User: What is the target?

Advisor: It is a transposase IS200-like domain-containing protein, possibly just one domain of it. The site spans strands, adjoining loops and a helical stretch.

User: Here is the target sequence: MARYRKESHTVSDIKYHFVWITKYRYEVLKGSVAFRLRELLRQGCEANGIEILKGGIQKDHVHMLLSCPTNIAPSEIMQRLKGRTSKLLQEEFPELRKKYWGQHIWGRGYFCGTVGEVDQKMIEEYIANQGKEEGNDNFKIGEE

And the starting nanobody: EVQLVESGGGLVQAGGSLRLSCVASGITSNLVFMAWYRQPPGNERDWVATIAGDFTFYADSVKGRFTVSRDNAKNTLYLQMNSLEPEDTATYYCWDFQRGIWGQGTLVTVSS

Here is the predicted structure of the unmutated complex.
Amino acid sequence: MARYRKESHTVSDIKYHFVWITKYRYEVLKGSVAFRLRELLRQGCEANGIEILKGGIQKDHVHMLLSCPTNIAPSEIMQRLKGRTSKLLQEEFPELRKKYWGQHIWGRGYFCGTVGEVDQKMIEEYIANQGKEEGNDNFKIGEE
Amino acid sequence: EVQLVESGGGLVQAGGSLRLSCVASGITSNLVFMAWYRQPPGNERDWVATIAGDFTFYADSVKGRFTVSRDNAKNTLYLQMNSLEPEDTATYYCWDFQRGIWGQGTLVTVSS
Repeated sequence: MARYRKESHTVSDIKYHFVWITKYRYEVLKGSVAFRLRELLRQGCEANGIEILKGGIQKDHVHMLLSCPTNIAPSEIMQRLKGRTSKLLQEEFPELRKKYWGQHIWGRGYFCGTVGEVDQKMIEEYIANQGKEEGNDNFKIGEE
Repeated sequence: EVQLVESGGGLVQAGGSLRLSCVASGITSNLVFMAWYRQPPGNERDWVATIAGDFTFYADSVKGRFTVSRDNAKNTLYLQMNSLEPEDTATYYCWDFQRGIWGQGTLVTVSS
């Protein structure tokens, strides 16, 4: 698609709250793994024209509040993000690859709900508060 | 008009169990993104548990003791609370993220 279409007012966005879990609920998303996952998610979203409004990485699951172009289905967004992060994290962290026997690190499926303006504020606060006592990795695009 | 009504609170001794219910009335849509919060006396509301589709999540303080679940046929969200401690004393509220509404709350008192 041309750059003018991406920058024009006519691009409609849909806000989604996505939630997905690690396979077996293993608590592997911590330390360097969590930091790298954040980077990979930011990169994957940027490459697809997706804005991260708020993100949270917990030890065994991910919450993302995303503003997405209407021309990308939720299932395609998740396929791209989960597939890339599973591959690259296992390449960079051998202990993770061992724990999953080289298989996919994510559980099947995901939650996706559409988000209105009122819901957005509450969901952002929910994500932020989940990890305030655990030293979580909360983030949004444009903050670093 | 959509309303959330909690029930099942009461007085229980430490180590006991309670099951809270949150019934959604006035609507037929699924309860897909819901949470339980609690407000201890004189304190702010704290997050307890969340159900998002088929996934459940818990605050560290309740993991292994509390279970959130849903019965679609009854439009009811449940919180099974086991091994209760005095620190669990609070008014418990359900929250519907999709509709942006709270229930009225149900009081749980855990005595030592």

How should I read the results?

Advisor: Structures and binding outcomes alike are computer predictions, not measurements. Numbering is sequential along each chain. Each step is compared with the working design, the best so far, and every replacement is in the binder.

User: Take T56D in CDR2, where the threonine's backbone hydrogen-bonds to target R25. What happens?

Advisor: The modelled interface improves. Aspartate keeps that bond and adds a salt bridge to R25, so charge pairing probably explains the gain. T56D enters the working design.

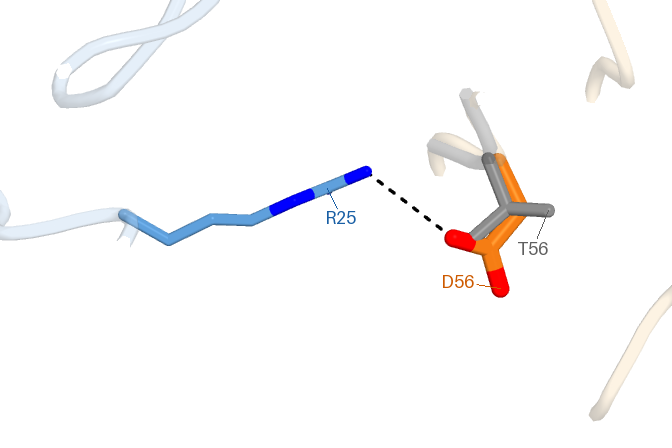
T56D beside target R25, with the old side chain gray, the new one orange and target residues blue. Only one of the repeated predictions is pictured each time, with dashes for its possible hydrogen bonds; a bond that most other predictions lack is treated as absent in the text.

User: What about D56E/F57R? D56 pairs with target R25, and F57, also in CDR2, rests against target V19, I21 and H61.

Advisor: It scores far below the working design, with no reliable pose. Arginine may suit that greasy patch poorly, or the longer acid may misalign. Their effects cannot be separated.

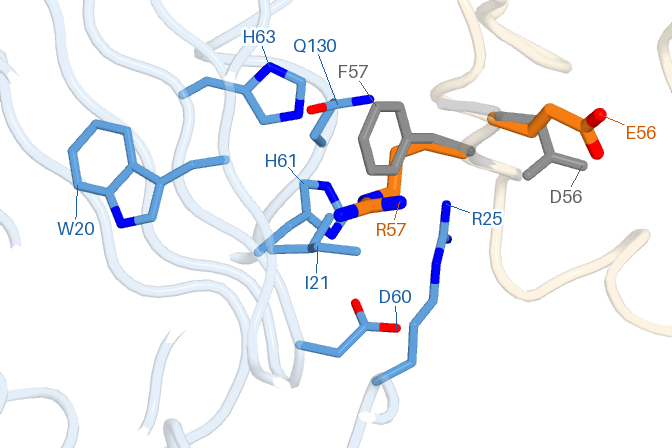
D56E/F57R overlaid on the earlier pose, near target I21, R25 and H61.

User: And A52F/D56F? In CDR2, A52 touches target F111, while D56 holds target R25.

Advisor: The pair is predicted to impair binding severely, and no convincing complex emerges. Phenylalanine cannot form the salt bridge, and a ring at 52 may crowd the interface. Either could be responsible.

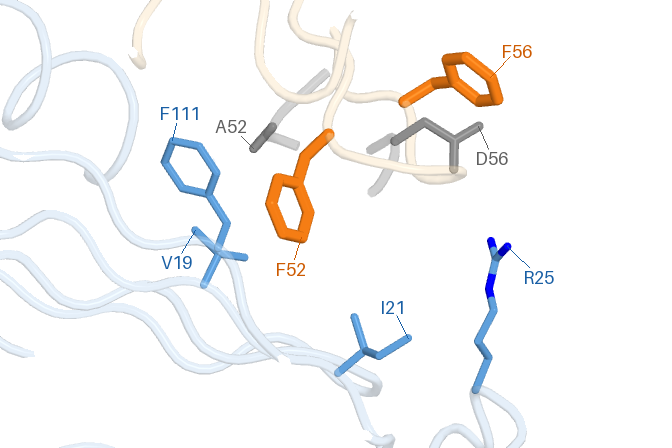
A52F/D56F with target V19, I21, R25 and F111.

User: F55 in CDR2 lies against target I21, Y110 and F111. How does F55Y fare?

Advisor: It scores about level. Tyrosine keeps those contacts, touches target V19 and hydrogen-bonds to the backbone of target Y110. Burying the hydroxyl may cost what its bond earns. F55 stays.

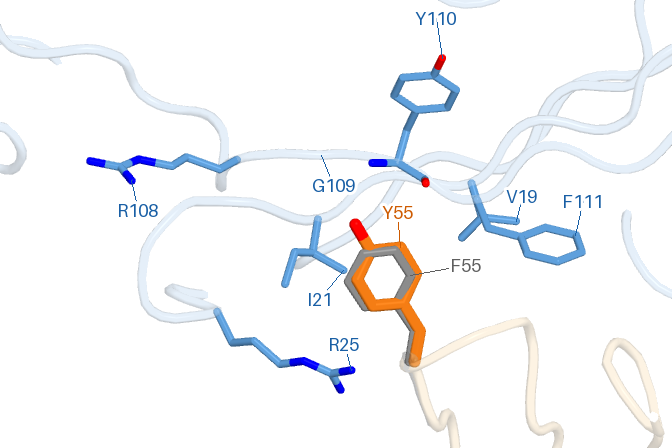
F55Y among target V19, I21, Y110 and F111.

User: Consider F33T/D56G. F33 in CDR1 meets target H17, F111 and I123, and D56 pairs with target R25.

Advisor: This is computed to be highly unfavorable, and the model cannot place the binder with confidence. An aromatic ring and a salt bridge disappear together, so neither loss can be singled out.

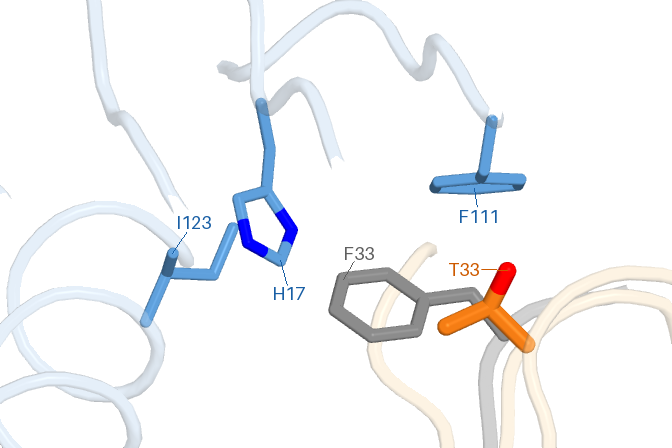
F33T overlaid on the earlier pose, by target H17, F111 and I123.

User: What does T50L do? This CDR2 threonine touches and hydrogen-bonds to target Y126.

Advisor: The modelled interface deteriorates. Leucine still touches Y126 but cannot make the hydrogen bond, which plausibly matters here. New contacts elsewhere, including a salt bridge from binder R45 to target E125, do not compensate.

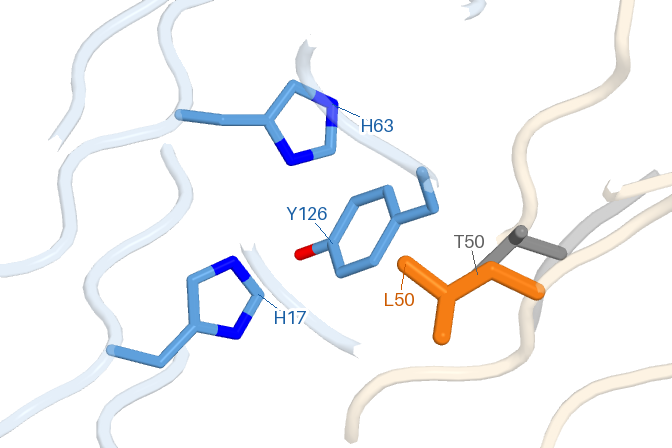
T50L near target H17, H63 and Y126.

User: How about F55V/F97V? F55 covers target I21, Y110 and F111, while F97 in CDR3 leans on target I123 and Y126.

Advisor: That scores far below the working design. V55 reaches only target Y110 and V97 only target Y126, and binder F33, W47 and F57 each lose a contact. The valines probably leave the interface underfilled, though their shares are unknown.

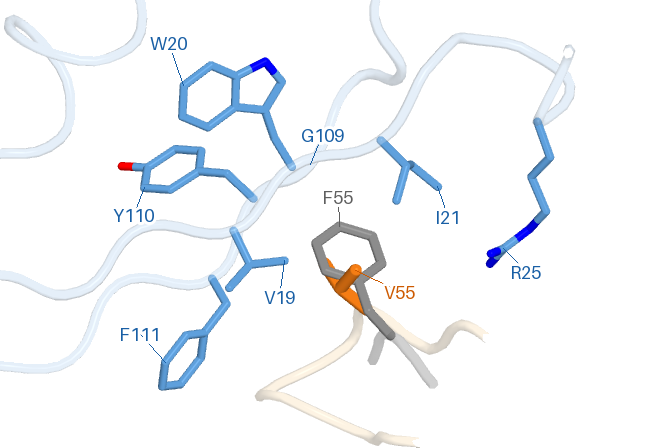
F55V beside target I21, Y110 and F111.

User: And F97H alone, replacing the ring against target I123 and Y126?

Advisor: Predicted binding is greatly impaired. Histidine keeps Y126 but loses I123. It seems to give up hydrophobic packing without reaching a polar partner.

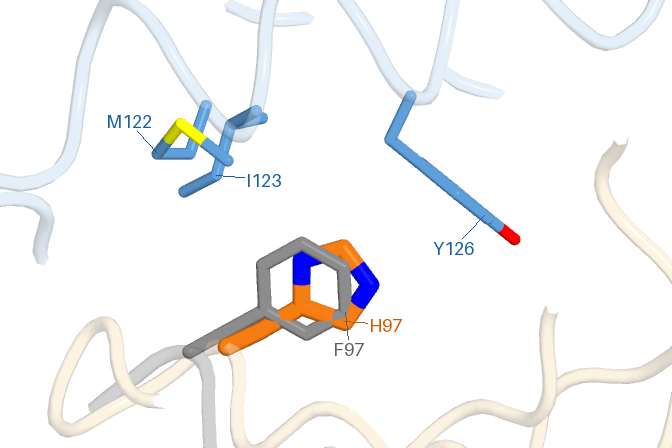
F97H with target M122, I123 and Y126.

User: What if the same phenylalanine, on target I123 and Y126, changes by F97R?

Advisor: This is computed to be favorable. Arginine lies along target H17, F111 and I123, hydrogen-bonding to H17 and the backbone of target G113 and T114. Its long stem and polar tip likely combine packing with bonds that phenylalanine cannot make. Although binder F33 and F55 each shed a contact, F97R is carried forward.

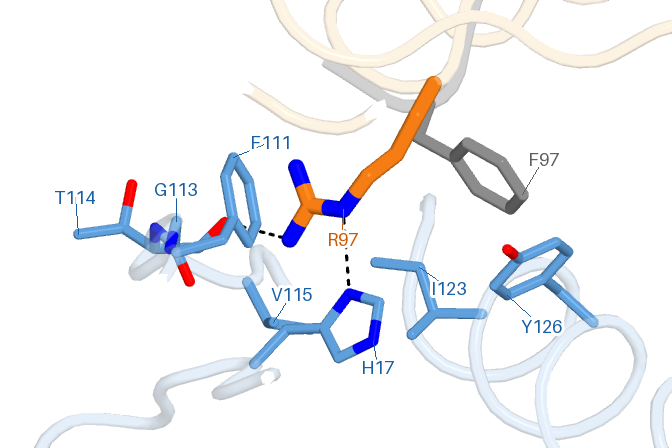
F97R among target H17, F111, G113, T114 and I123.

User: A52 now has no consistent contact with the target. What comes of A52V?

Advisor: It scores below the working design. Valine touches target F111, so the contacts do not explain the decline. Its branched side chain may strain a tight space.

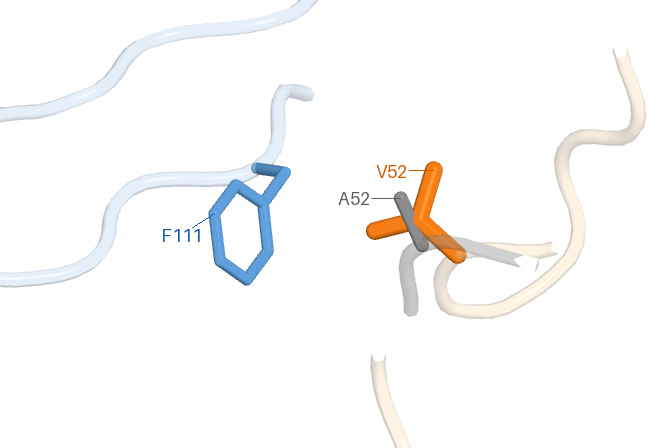
A52V next to target F111.

User: Take F33D. The ring currently sits against target H17, F111 and Y126.

Advisor: The modelled interface deteriorates sharply. Aspartate retains only F111, and binder R97 loses its hold on target T114 and I123. A small charged group probably cannot fill this aromatic setting or support neighboring contacts.

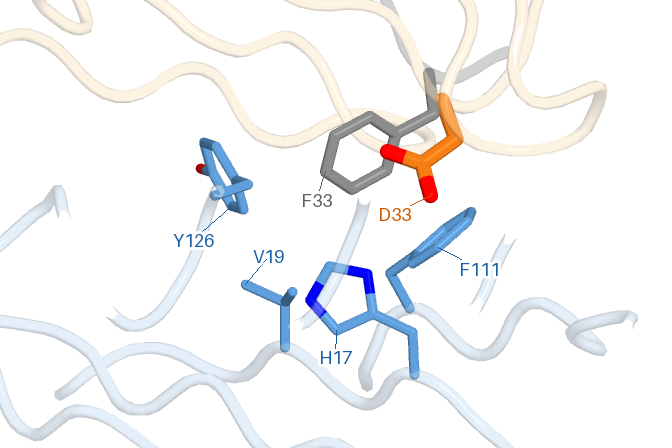
F33D with target H17, V19, F111 and Y126.

User: What about R97Y? Arginine touches target H17, F111 and I123, with hydrogen bonds to target H17, G113 and T114.

Advisor: It is computed to be strongly unfavorable. Tyrosine settles on target I123 and Y126, as phenylalanine did, without arginine's hydrogen bonds. Binder T50 also loses its bond to Y126. A rigid ring apparently cannot match arginine's polar reach.

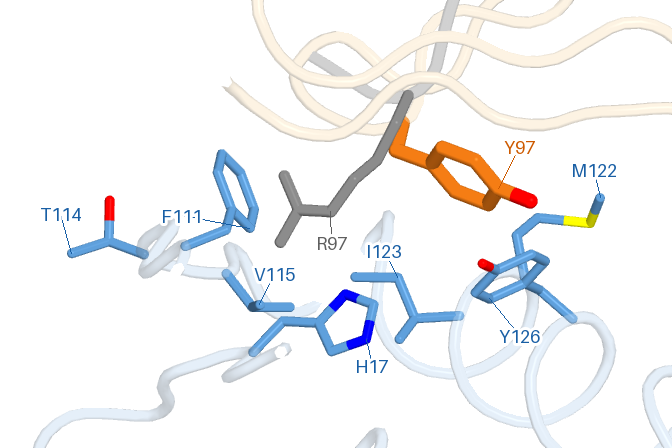
R97Y near target H17, T114, I123 and Y126.

User: How does F33I do in place of the ring on target H17, F111 and Y126?

Advisor: It scores far below the working design and yields no dependable pose. Hydrophobicity alone seems insufficient, suggesting that a flat ring matters.

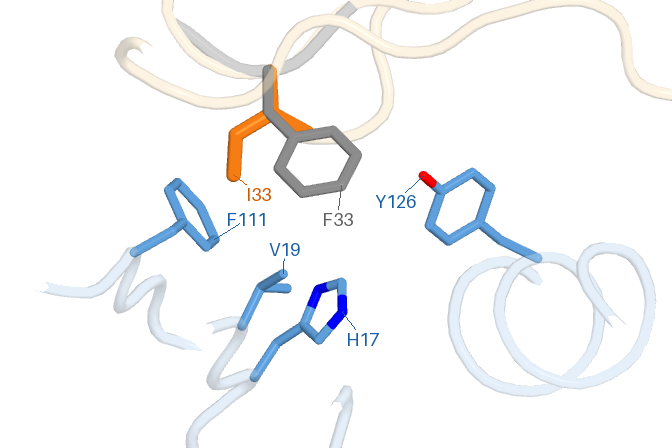
F33I overlaid on the earlier pose, by target H17, F111 and Y126.

User: And A52W, at the alanine with no regular target partner?

Advisor: Tryptophan is predicted to impair binding badly, leaving the binder's placement uncertain. Every enlargement tried here scores below alanine, consistent with limited room.

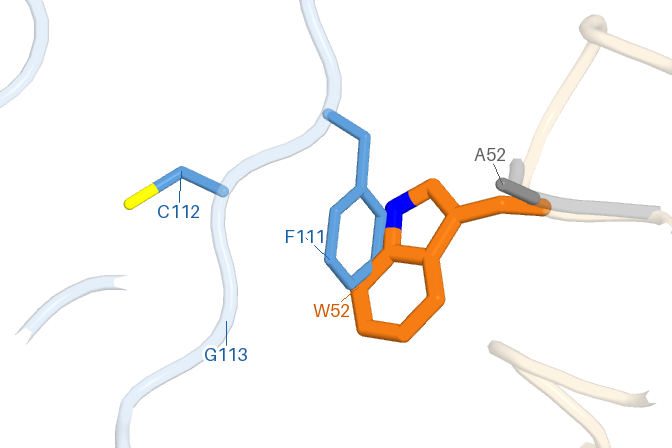
A52W overlaid on the earlier pose, near target F111, C112 and G113.

User: Consider V32Q/F33Y in CDR1. V32 touches target F111, and F33 meets target H17, F111 and Y126.

Advisor: The modelled interface improves, and both replacements join the working design. The pose shifts: Q32 keeps F111, while Y33 contacts target H17, V19 and F111. Binder W47 trades target Y126 and Q130 for target E144, whose backbone now hydrogen-bonds to binder Y37. Binder A52 gains target V19, and binder T50 loses its bond to Y126. The new seating may explain the gain, but neither replacement can be credited alone.

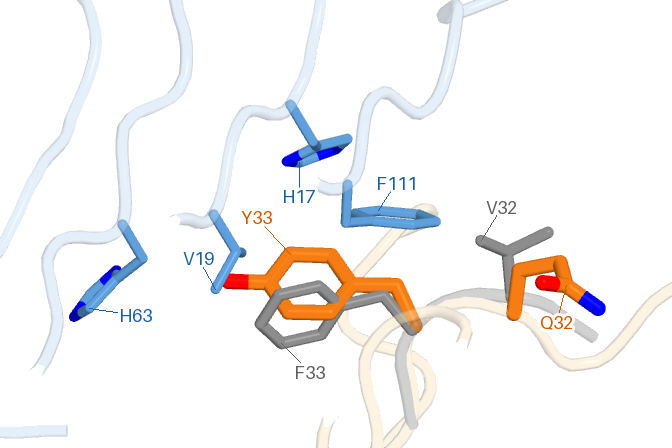
V32Q/F33Y with the old binder overlaid on the new pose, by target H17, V19, H63 and F111.

User: What happens with Y33W, where tyrosine rests on target H17, V19 and F111?

Advisor: It scores far below the working design, without a trustworthy pose. The double ring is probably too large for a space that accepts phenylalanine or tyrosine.

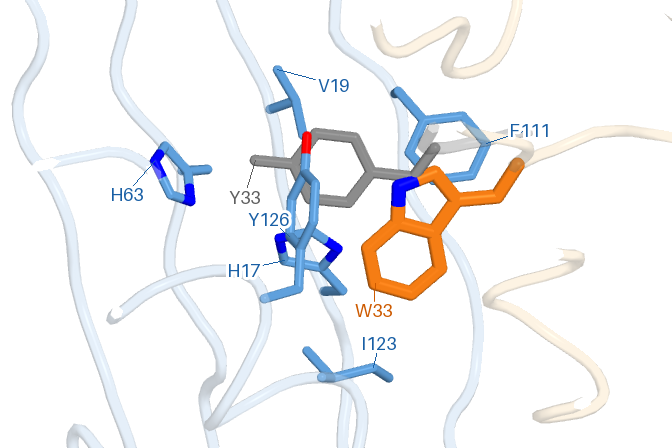
Y33W among target H17, V19, H63 and F111.

User: F55 now contacts target V19, I21, Y110 and F111. What does F55D do?

Advisor: Predicted binding suffers heavily, and no clear binding mode remains. Aspartate would remove the ring and put a charge against a largely nonpolar patch, both likely costly.

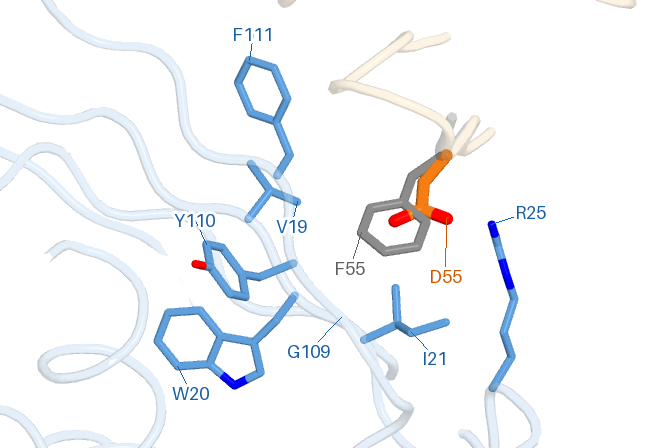
F55D overlaid on the earlier pose, near target V19, I21, Y110 and F111.

User: And I101M in CDR3, where isoleucine touches target M122?

Advisor: The modelled interface is essentially as good as before. Methionine only grazes M122, suggesting that this contact contributes little. I101 stays.

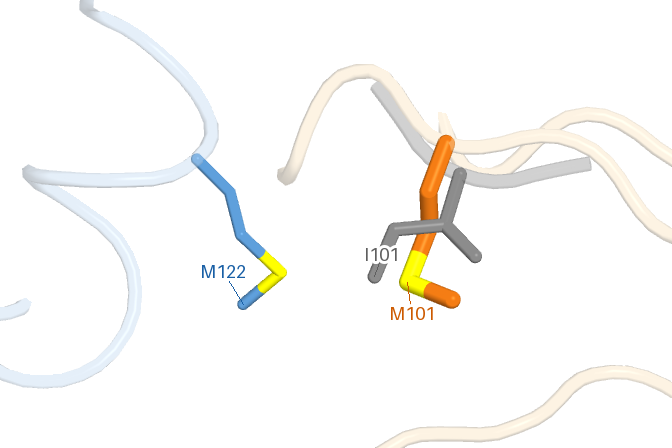
I101M beside target M122.

User: Which design comes out best overall?

Advisor: The one carrying V32Q/F33Y/T56D/F97R. It scores far above the start, with a confidently predicted interface.

Its sequence is: EVQLVESGGGLVQAGGSLRLSCVASGITSNLQYMAWYRQPPGNERDWVATIAGDFDFYADSVKGRFTVSRDNAKNTLYLQMNSLEPEDTATYYCWDRQRGIWGQGTLVTVSS

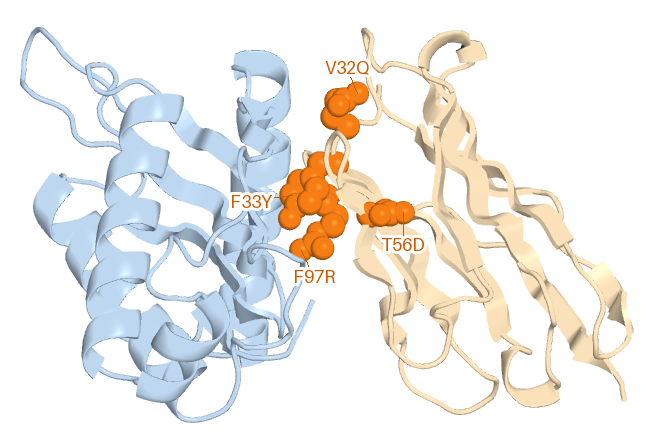
The final complex, with the target pale blue, the binder pale orange and side chains changed from the start as orange spheres.

User: So what does this target want from a binder?

Advisor: The predictions favor aromatic rings over the target's H17, V19, I21, Y110 and F111: tyrosine at binder 33, tested alongside Q32, and phenylalanine or tyrosine at 55. Binder F57 extends that packing, though it is never varied alone, and a small alanine suits 52.

Around this core, they favor aspartate at binder 56, facing target R25, and arginine at 97. In the final pose, R97 hydrogen-bonds to target H63 and forms a salt bridge with target E144. That is the last residue of the chain shown and may be mobile, so its contacts deserve caution. Binder Q98 bonds to target H17 and T114, and binder R99 pairs with target D119, but neither is tested.

The predictions argue against enlarging binder 52, putting aspartate at 33 or 55, using isoleucine or tryptophan at 33, and placing histidine or tyrosine at 97. They also prefer threonine to leucine at 50, though that comparison precedes the shift in pose.